# Design review: a minibinder against a Bdellovibrio HTH protein

The target was an HTH cro/C1-type domain-containing protein from an unclassified Bdellovibrio, possibly a single domain of it. Its site combined a largely hydrophobic helical surface, several charged side chains and a loop near the C-terminus.

Target sequence: MFQELSGEAFALPSPIKQKELSMIQPIHIGSYPDYRDFLKEKFVAEKTKKYSFSLQFCADRLHVSKTFVKLVFDKKRHFSMDTLPRLWDLFKLSDKERLHLTFLFCHTISDSDLLKHQFEVIMRNVQNETLVVPAVTEVP

Starting binder, 64 residues with two helices: MKLSKKYIKLQKKAQKLATEIIQDTLSNDKPSEEQWKKLFKKFQKLFDTLEEAIEELKKQLKKQ

Modelled complex:
């Protein structure tokens, strides 16, 4: 367990109180949605608005094959991190949505509970829209 | 457990990057597209820095 350095070692600006940590971060990592579910929801919404918003249209804009987009939506593959800016543009994401998708992507692809935990804290700060961002995570 | 100087340095760097990303994005000033390109580079660096920190921590735990 980290001693006095845990707040500094994992911290964004200030430590999160234990009560707040219990309330907003469950122990079970699966409580956070997969970024691919977020993207699929956006795809369905855009396709409903615009007939031409097809998998092929997405593939062309993302510089990948249609098959690859389908595999990602079916949770069999991941986009590369370098694809994220094209995803922001494709779905015309707001500032908050760009942050949310990016940190959610990092959370989803992380292979470590410790790393996932750090991204959960960051996403919580983004969701709270704190202008001075006190984001501190202690290593459990 | 005593954390290595390398781990502490990496975590301080990660904290600074995350703070900058959040402050630059969620302040009253919306980022321009050019600023988003710079923020994306910071996202990549943050991810890499945290991965490196976690690998350093794992290395220390194996030695114990």
């Amino acid at each position: 367990m980290f001693q006095e350095l845990s707040g500094e070692a994992f911290a964004l600006p200030s430590p999160i109180k234990q009560k707040e940590l219990s309330m907003i971060q469950p122990i079970h990592i699966g409580s956070y949605p997969d970024y691919r579910d977020f993207l699929k929801e956006k795809f369905v919404a855009e396709k409903t608005k615009k007939y031409s918003f097809s998998l092929q249209f997405c593939a062309d804009r993302l510089h990948v094959s249609k098959t690859f987009v389908k595999l990602v939506f079916d949770k069999k593959r991941h986009f590369s991190m370098d694809t994220l800016p094209r995803l922001w543009d494709l779905f015309k994401l707001s500032d908050k949505e760009r942050l949310h998708l990016t940190f959610l992507f990092c959370h989803t692809i992380s292979d470590s509970d410790l790393l996932k935990h750090q991204f959960e804290v960051i996403m919580r700060n983004v969701q709270n829209e704190t202008l001075v961002v006190p984001a501190v995570t202690e290593v459990p | 457990m005593k954390l290595s100087k390398k781990y502490i340095k990496l975590q301080k760097k990660a904290q600074k990057l995350a703070t900058e990303i959040i402050q630059d994005t969620l302040s009253n000033d919306k980022p321009s597209e050019e600023q988003w390109k710079k923020l994306f580079k910071k996202f990549q660096k943050l991810f890499d820095t945290l991965e490196e920190a976690i690998e350093e921590l794992k290395k220390q735990l194996k030695k114990q």

All structures and changes in binding described here were computed, not measured. Each variant was made from the template, meaning the best design at that point, and compared with it.

## The periphery: binder positions 11, 7 and 57

When Q11H was introduced into the starting template, predicted binding declined sharply. Binder Q11, in the first helix, had only grazed target F10 and Q118. With histidine there, the binder could not be placed reliably, and the faint original contacts did not explain so large a loss.

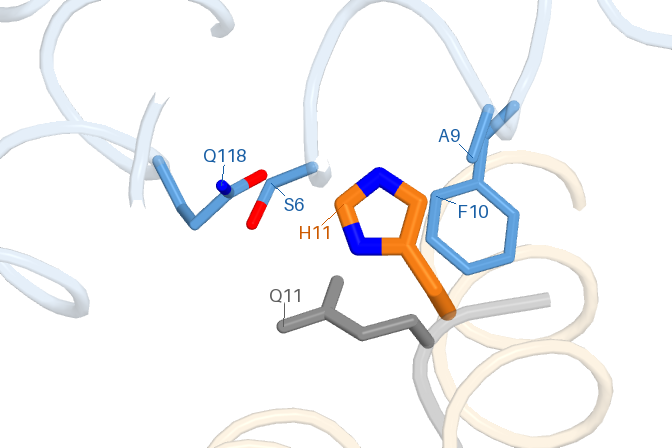
Q11H near target F10 and Q118, with the old side chain in gray, the new one in orange and target residues in blue. Throughout, dashed lines are the polar contacts of just the one model drawn; a bond that most other predictions lack is treated as absent in the text.

The Q11F variant was predicted to leave the binder far less able to bind. It too lacked a dependable bound arrangement. Both replacements put a ring in place of a flexible amide, so rigid bulk may have suited this position poorly.

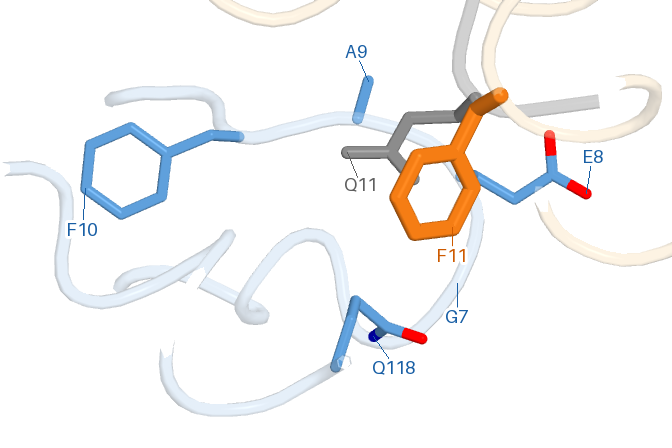
Q11F beside target A9, F10 and Q118.

The binder carrying Y7K fell far short of the template in modelled binding. Binder Y7, also in the first helix, had no persistent partner on the target, and the lysine variant gave no trustworthy complex from which to read a cause.

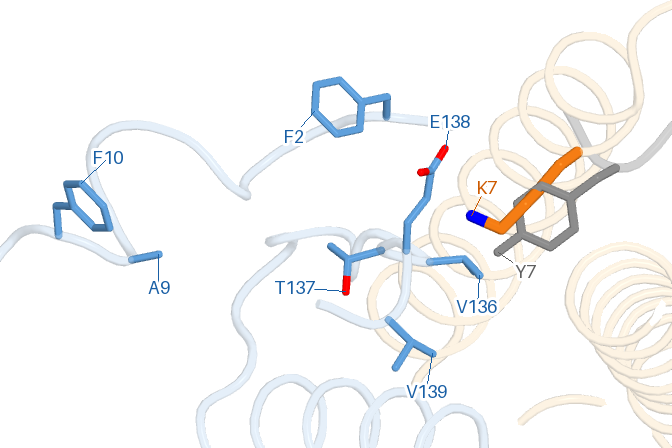
Y7K with target F2, F10, V136 and V139.

For Y7V, the predicted direction was downward, though less steeply than for lysine. The binder's placement was again uncertain. Neither a charged chain nor a small hydrophobic one substituted for tyrosine, suggesting a role that its contacts did not reveal.

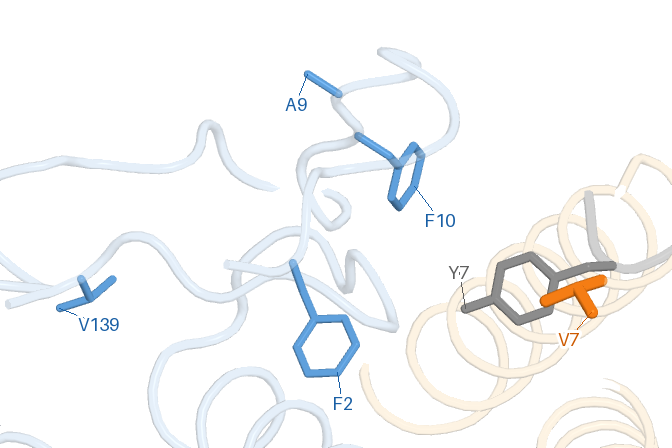
Y7V with target F2, A9, F10 and V139.

With L57G in the template, expected binding dropped steeply. Binder L57, late in the second helix, had only brushed target L114, and the variant found no convincing position on the target. Glycine may have loosened the helix. The starting design remained the template.

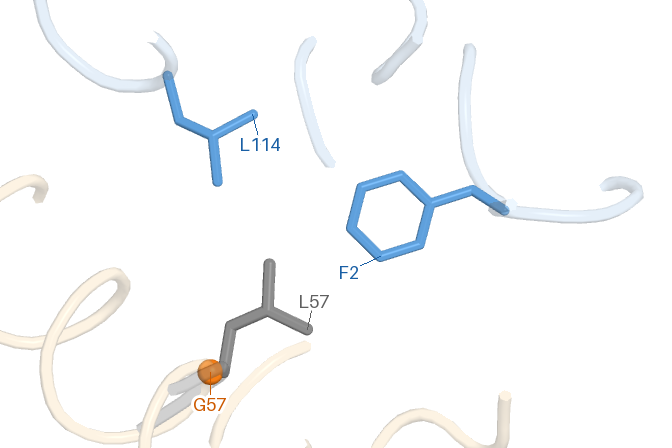
L57G laid onto the earlier design's pose, near target F2 and L114.

## The first helix and the target's C-terminal stretch

The L26Y variant was predicted to bind far better. In the first helix, binder L26 had rested on target L99; tyrosine kept that contact and also reached target K96 and L131. Its larger ring and polar tip plausibly suited this partly hydrophobic, partly charged patch.

Distant contacts appeared as well. Binder L3 settled against target T137, binder Y7 hydrogen-bonded to the backbone of target V136, and binder Q11 hydrogen-bonded to target Q118. The whole helix seemed better seated, and L26Y was carried forward.

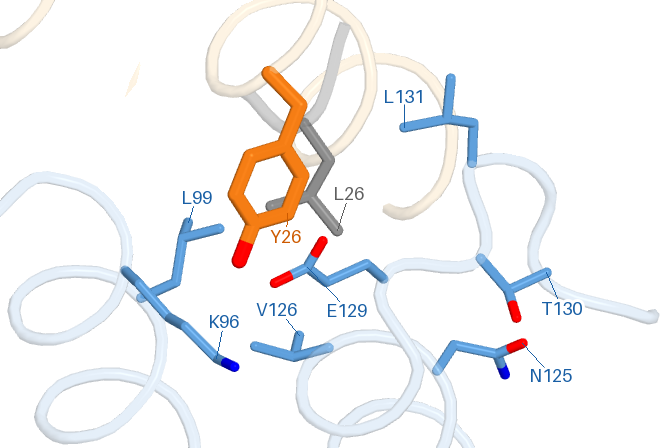
L26Y among target K96, L99, V126, E129 and L131.

Carrying L3H, the binder greatly underperformed this new template in predicted binding. Binder L3, in the N-terminal loop, had lain against target T137, whereas histidine only skimmed target T137 and V139. A new hydrogen bond from binder Y26 to the backbone of target V126 apparently did not compensate for the looser packing.

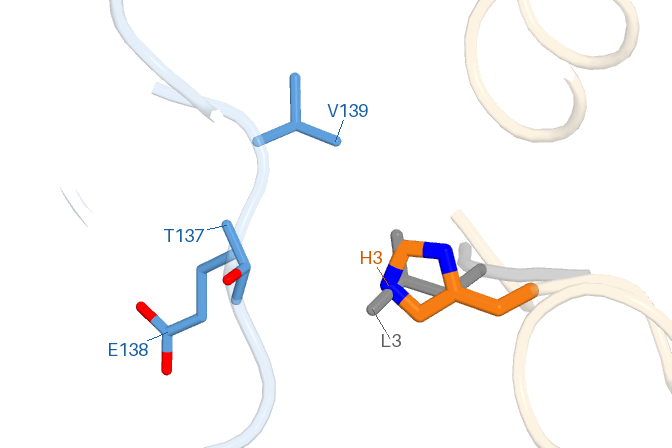
L3H beside target T137, E138 and V139.

For T19A, computed binding moved sharply downward. Binder T19, in the first helix, had touched target V132 and hydrogen-bonded to the backbone of target V133. Alanine, smaller and without a hydroxyl, did neither. Binder L3 also lost target T137, while binder Y7 and Q15 lost their bonds to the target backbone at V136 and V133. The threonine probably helped pin the target's loop along the helix.

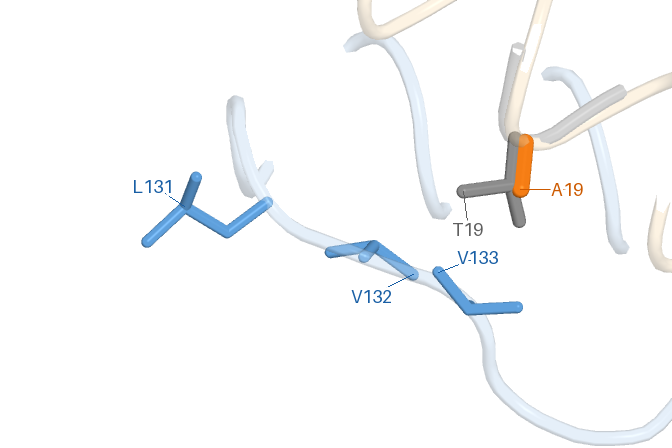
T19A beside target L131, V132 and V133.

## The second helix and the hydrophobic surface

When L46Q was introduced, predicted binding fell heavily. Binder L46 had leaned on target F103, and with glutamine no reliable complex emerged. The likely cost was placing a polar amide against an aromatic surface that could not satisfy its hydrogen bonds.

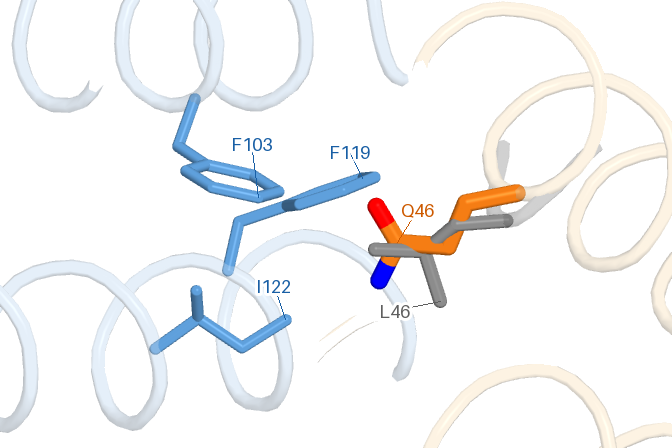
L46Q near target F103, F119 and I122.

The F40E variant was expected to be much less able to bind. Binder F40 had nestled among target M81, D82, L84, P85 and W88, but glutamate scarcely reached M81 and D82. The mutation removed a broad hydrophobic contact and set one acid near another, both probably unfavorable. Hydrogen bonds from binder Q23 to the target L131 backbone and from binder Q44 to target D82 vanished, as did the contact of binder F47 with target M81.

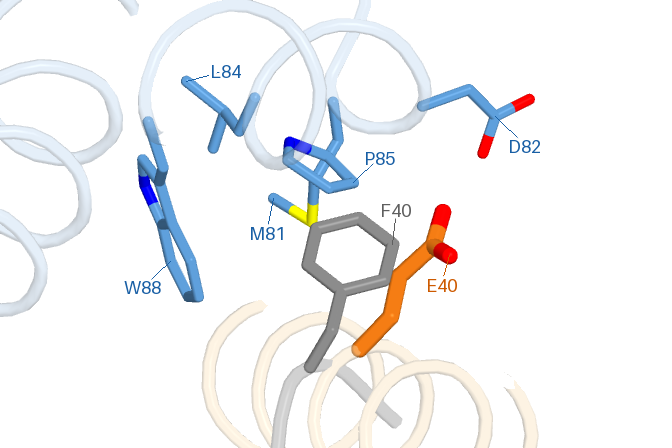
F40E among target M81, D82, L84, P85 and W88.

The binder bearing F47I trailed the template by a wide margin in modelled binding. Binder F47 had spanned target M81, C106, I109 and F119, of which isoleucine kept only F119. Binder Y26 also lost target L99, and binder Q44 lost its bond to target D82. Hydrophobicity alone seemed insufficient without the reach of the ring.

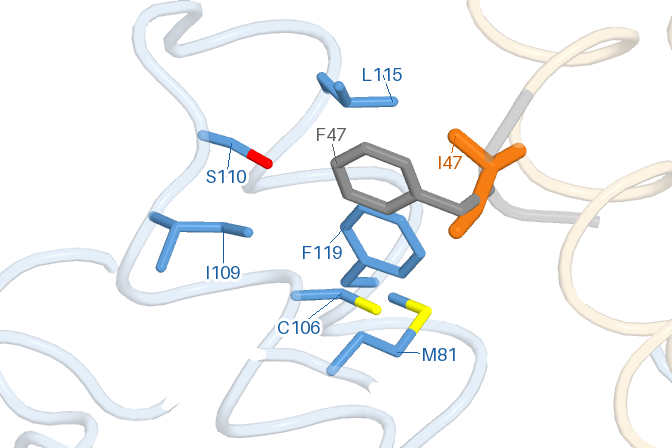
F47I among target M81, C106, I109 and F119.

With L50Y, the predicted trend was downward. Binder L50 had sat against target Q118 and F119, and tyrosine added target L115 and I122. However, binder Y7 lost its bond to the backbone of target V136. The extra bulk may have shifted the fit, buying local contact at a cost elsewhere.

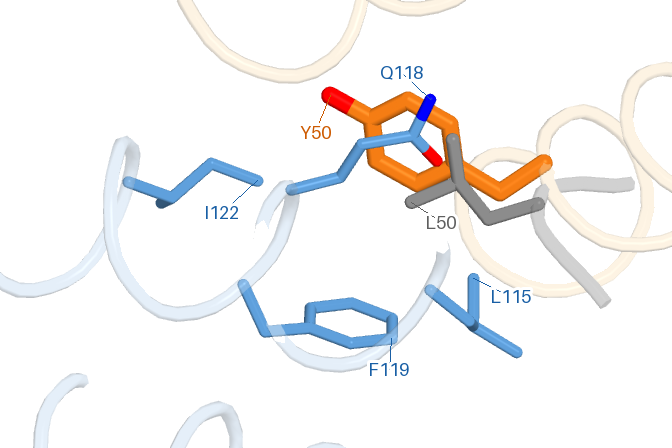
L50Y among target L115, Q118, F119 and I122.

## The end of the first helix and the connecting loop

When Q23V entered the template, which still carried only L26Y, computed binding declined. Binder Q23 had both touched target L131 and hydrogen-bonded to its backbone. Valine retained the packing, but its side chain could not form the bond, which probably accounted for the loss.

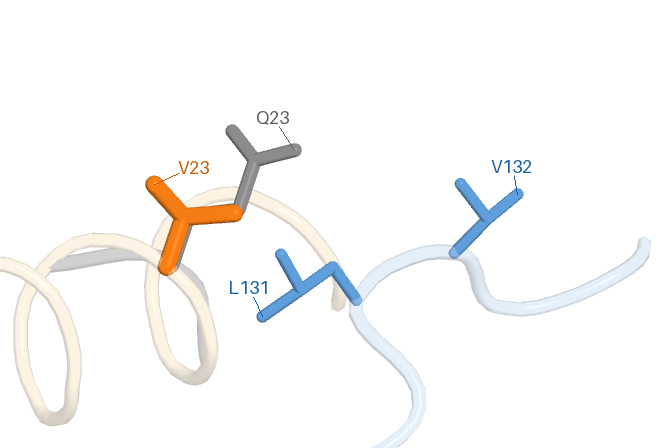
Q23V beside target L131 and V132.

The T25V variant was predicted to leave the binder better able to bind. Threonine and valine both lay against target D95 and L99, so the contacts alone did not explain the gain. Exchanging a hydroxyl for a methyl at nearly constant size may have made burial beside the leucine easier. T25V joined L26Y in the template.

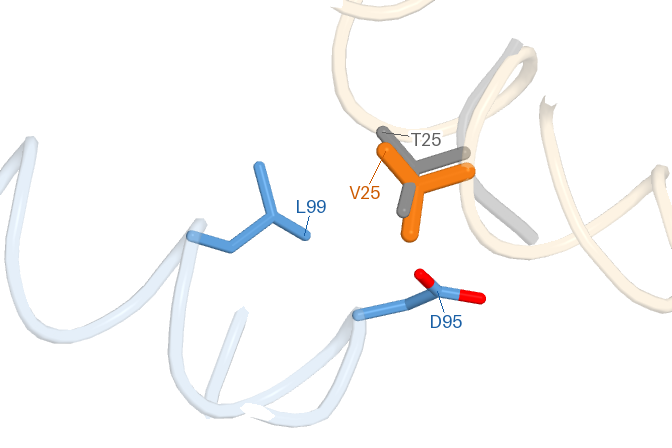
T25V beside target D95 and L99.

The binder carrying P31L outperformed that template in predicted binding. Binder P31, in the connecting loop, had made only glancing contact with target D95. Leucine pressed against D95 and hydrogen-bonded to it through the binder's backbone, while binder V25 gained contact with target K96. Proline lacks a backbone NH, so supplying that donor near an aspartate was a plausible source of the improvement. P31L was kept.

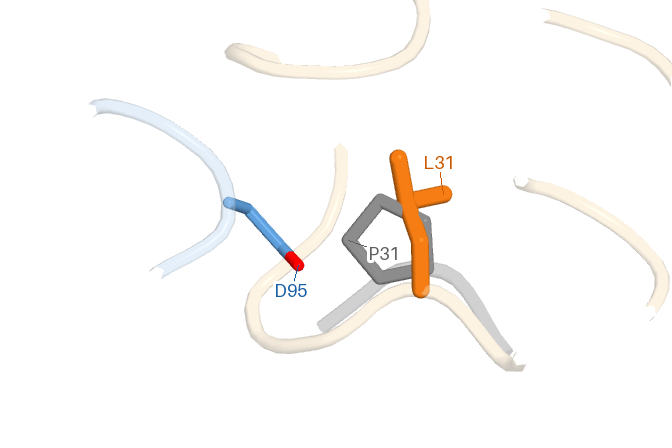
P31L beside target D95, with the old binder laid onto the new pose.

## The far end of the second helix

For L57Y, predicted binding showed no clear movement either way. Binder L57 had lightly touched target L114 and V139, while tyrosine made fuller contact with target L114 and P140. Added packing at this edge appeared to bring little, and the mutation was not retained.

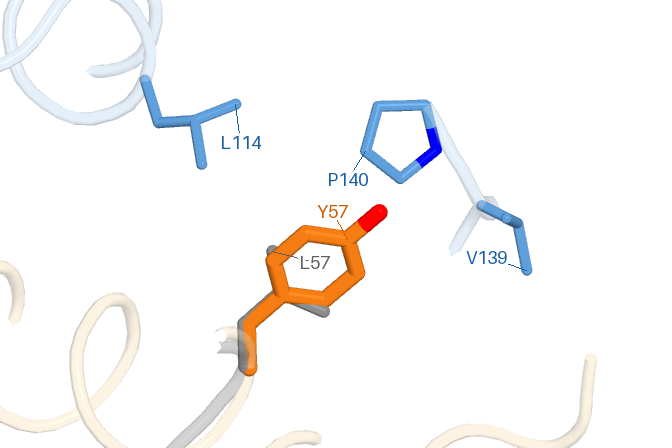
L57Y near target L114, V139 and P140.

## The interface as a whole

The best design was T25V + L26Y + P31L. It was predicted to bind far better than the starting binder, with a well-defined modelled interface.

Final sequence: MKLSKKYIKLQKKAQKLATEIIQDVYSNDKLSEEQWKKLFKKFQKLFDTLEEAIEELKKQLKKQ

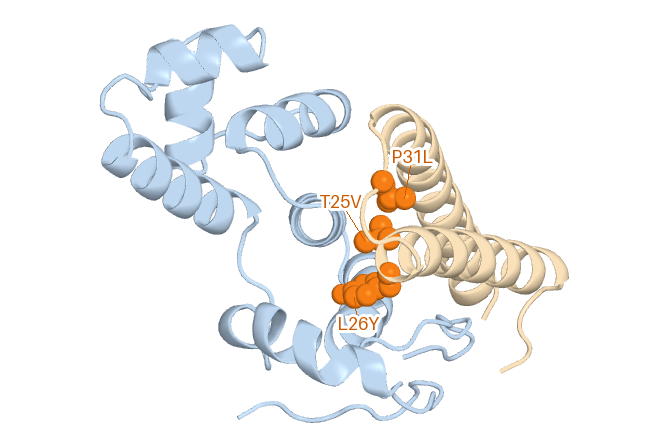
The final complex, with the target in pale blue, the binder in pale orange and the side chains changed by T25V + L26Y + P31L as orange spheres.

The predictions favored a hydrophobic face on the binder's second helix: F40 against target P85 and W88, L46 against target F103, and F47 reaching from target M81 to F119. Leucine was preferred to tyrosine at binder position 50. Binder W36 and F43 extended this face, and binder E33 formed a salt bridge with target R98, but these were never varied.

Around target D95, K96 and L99, they favored valine at binder position 25, tyrosine at 26 and leucine, with its backbone NH, at 31. Along the target's C-terminal stretch, they favored binder L3 for packing and binder Y7, Q11, T19 and Q23, all capable of hydrogen bonding, although the Y7 and Q23 bonds were not evident in the final model.

They disfavored polar or charged groups on the hydrophobic face, a smaller side chain at binder position 47, rings at 11, glycine at 57, and the removal of side chains that bonded to the target's backbone.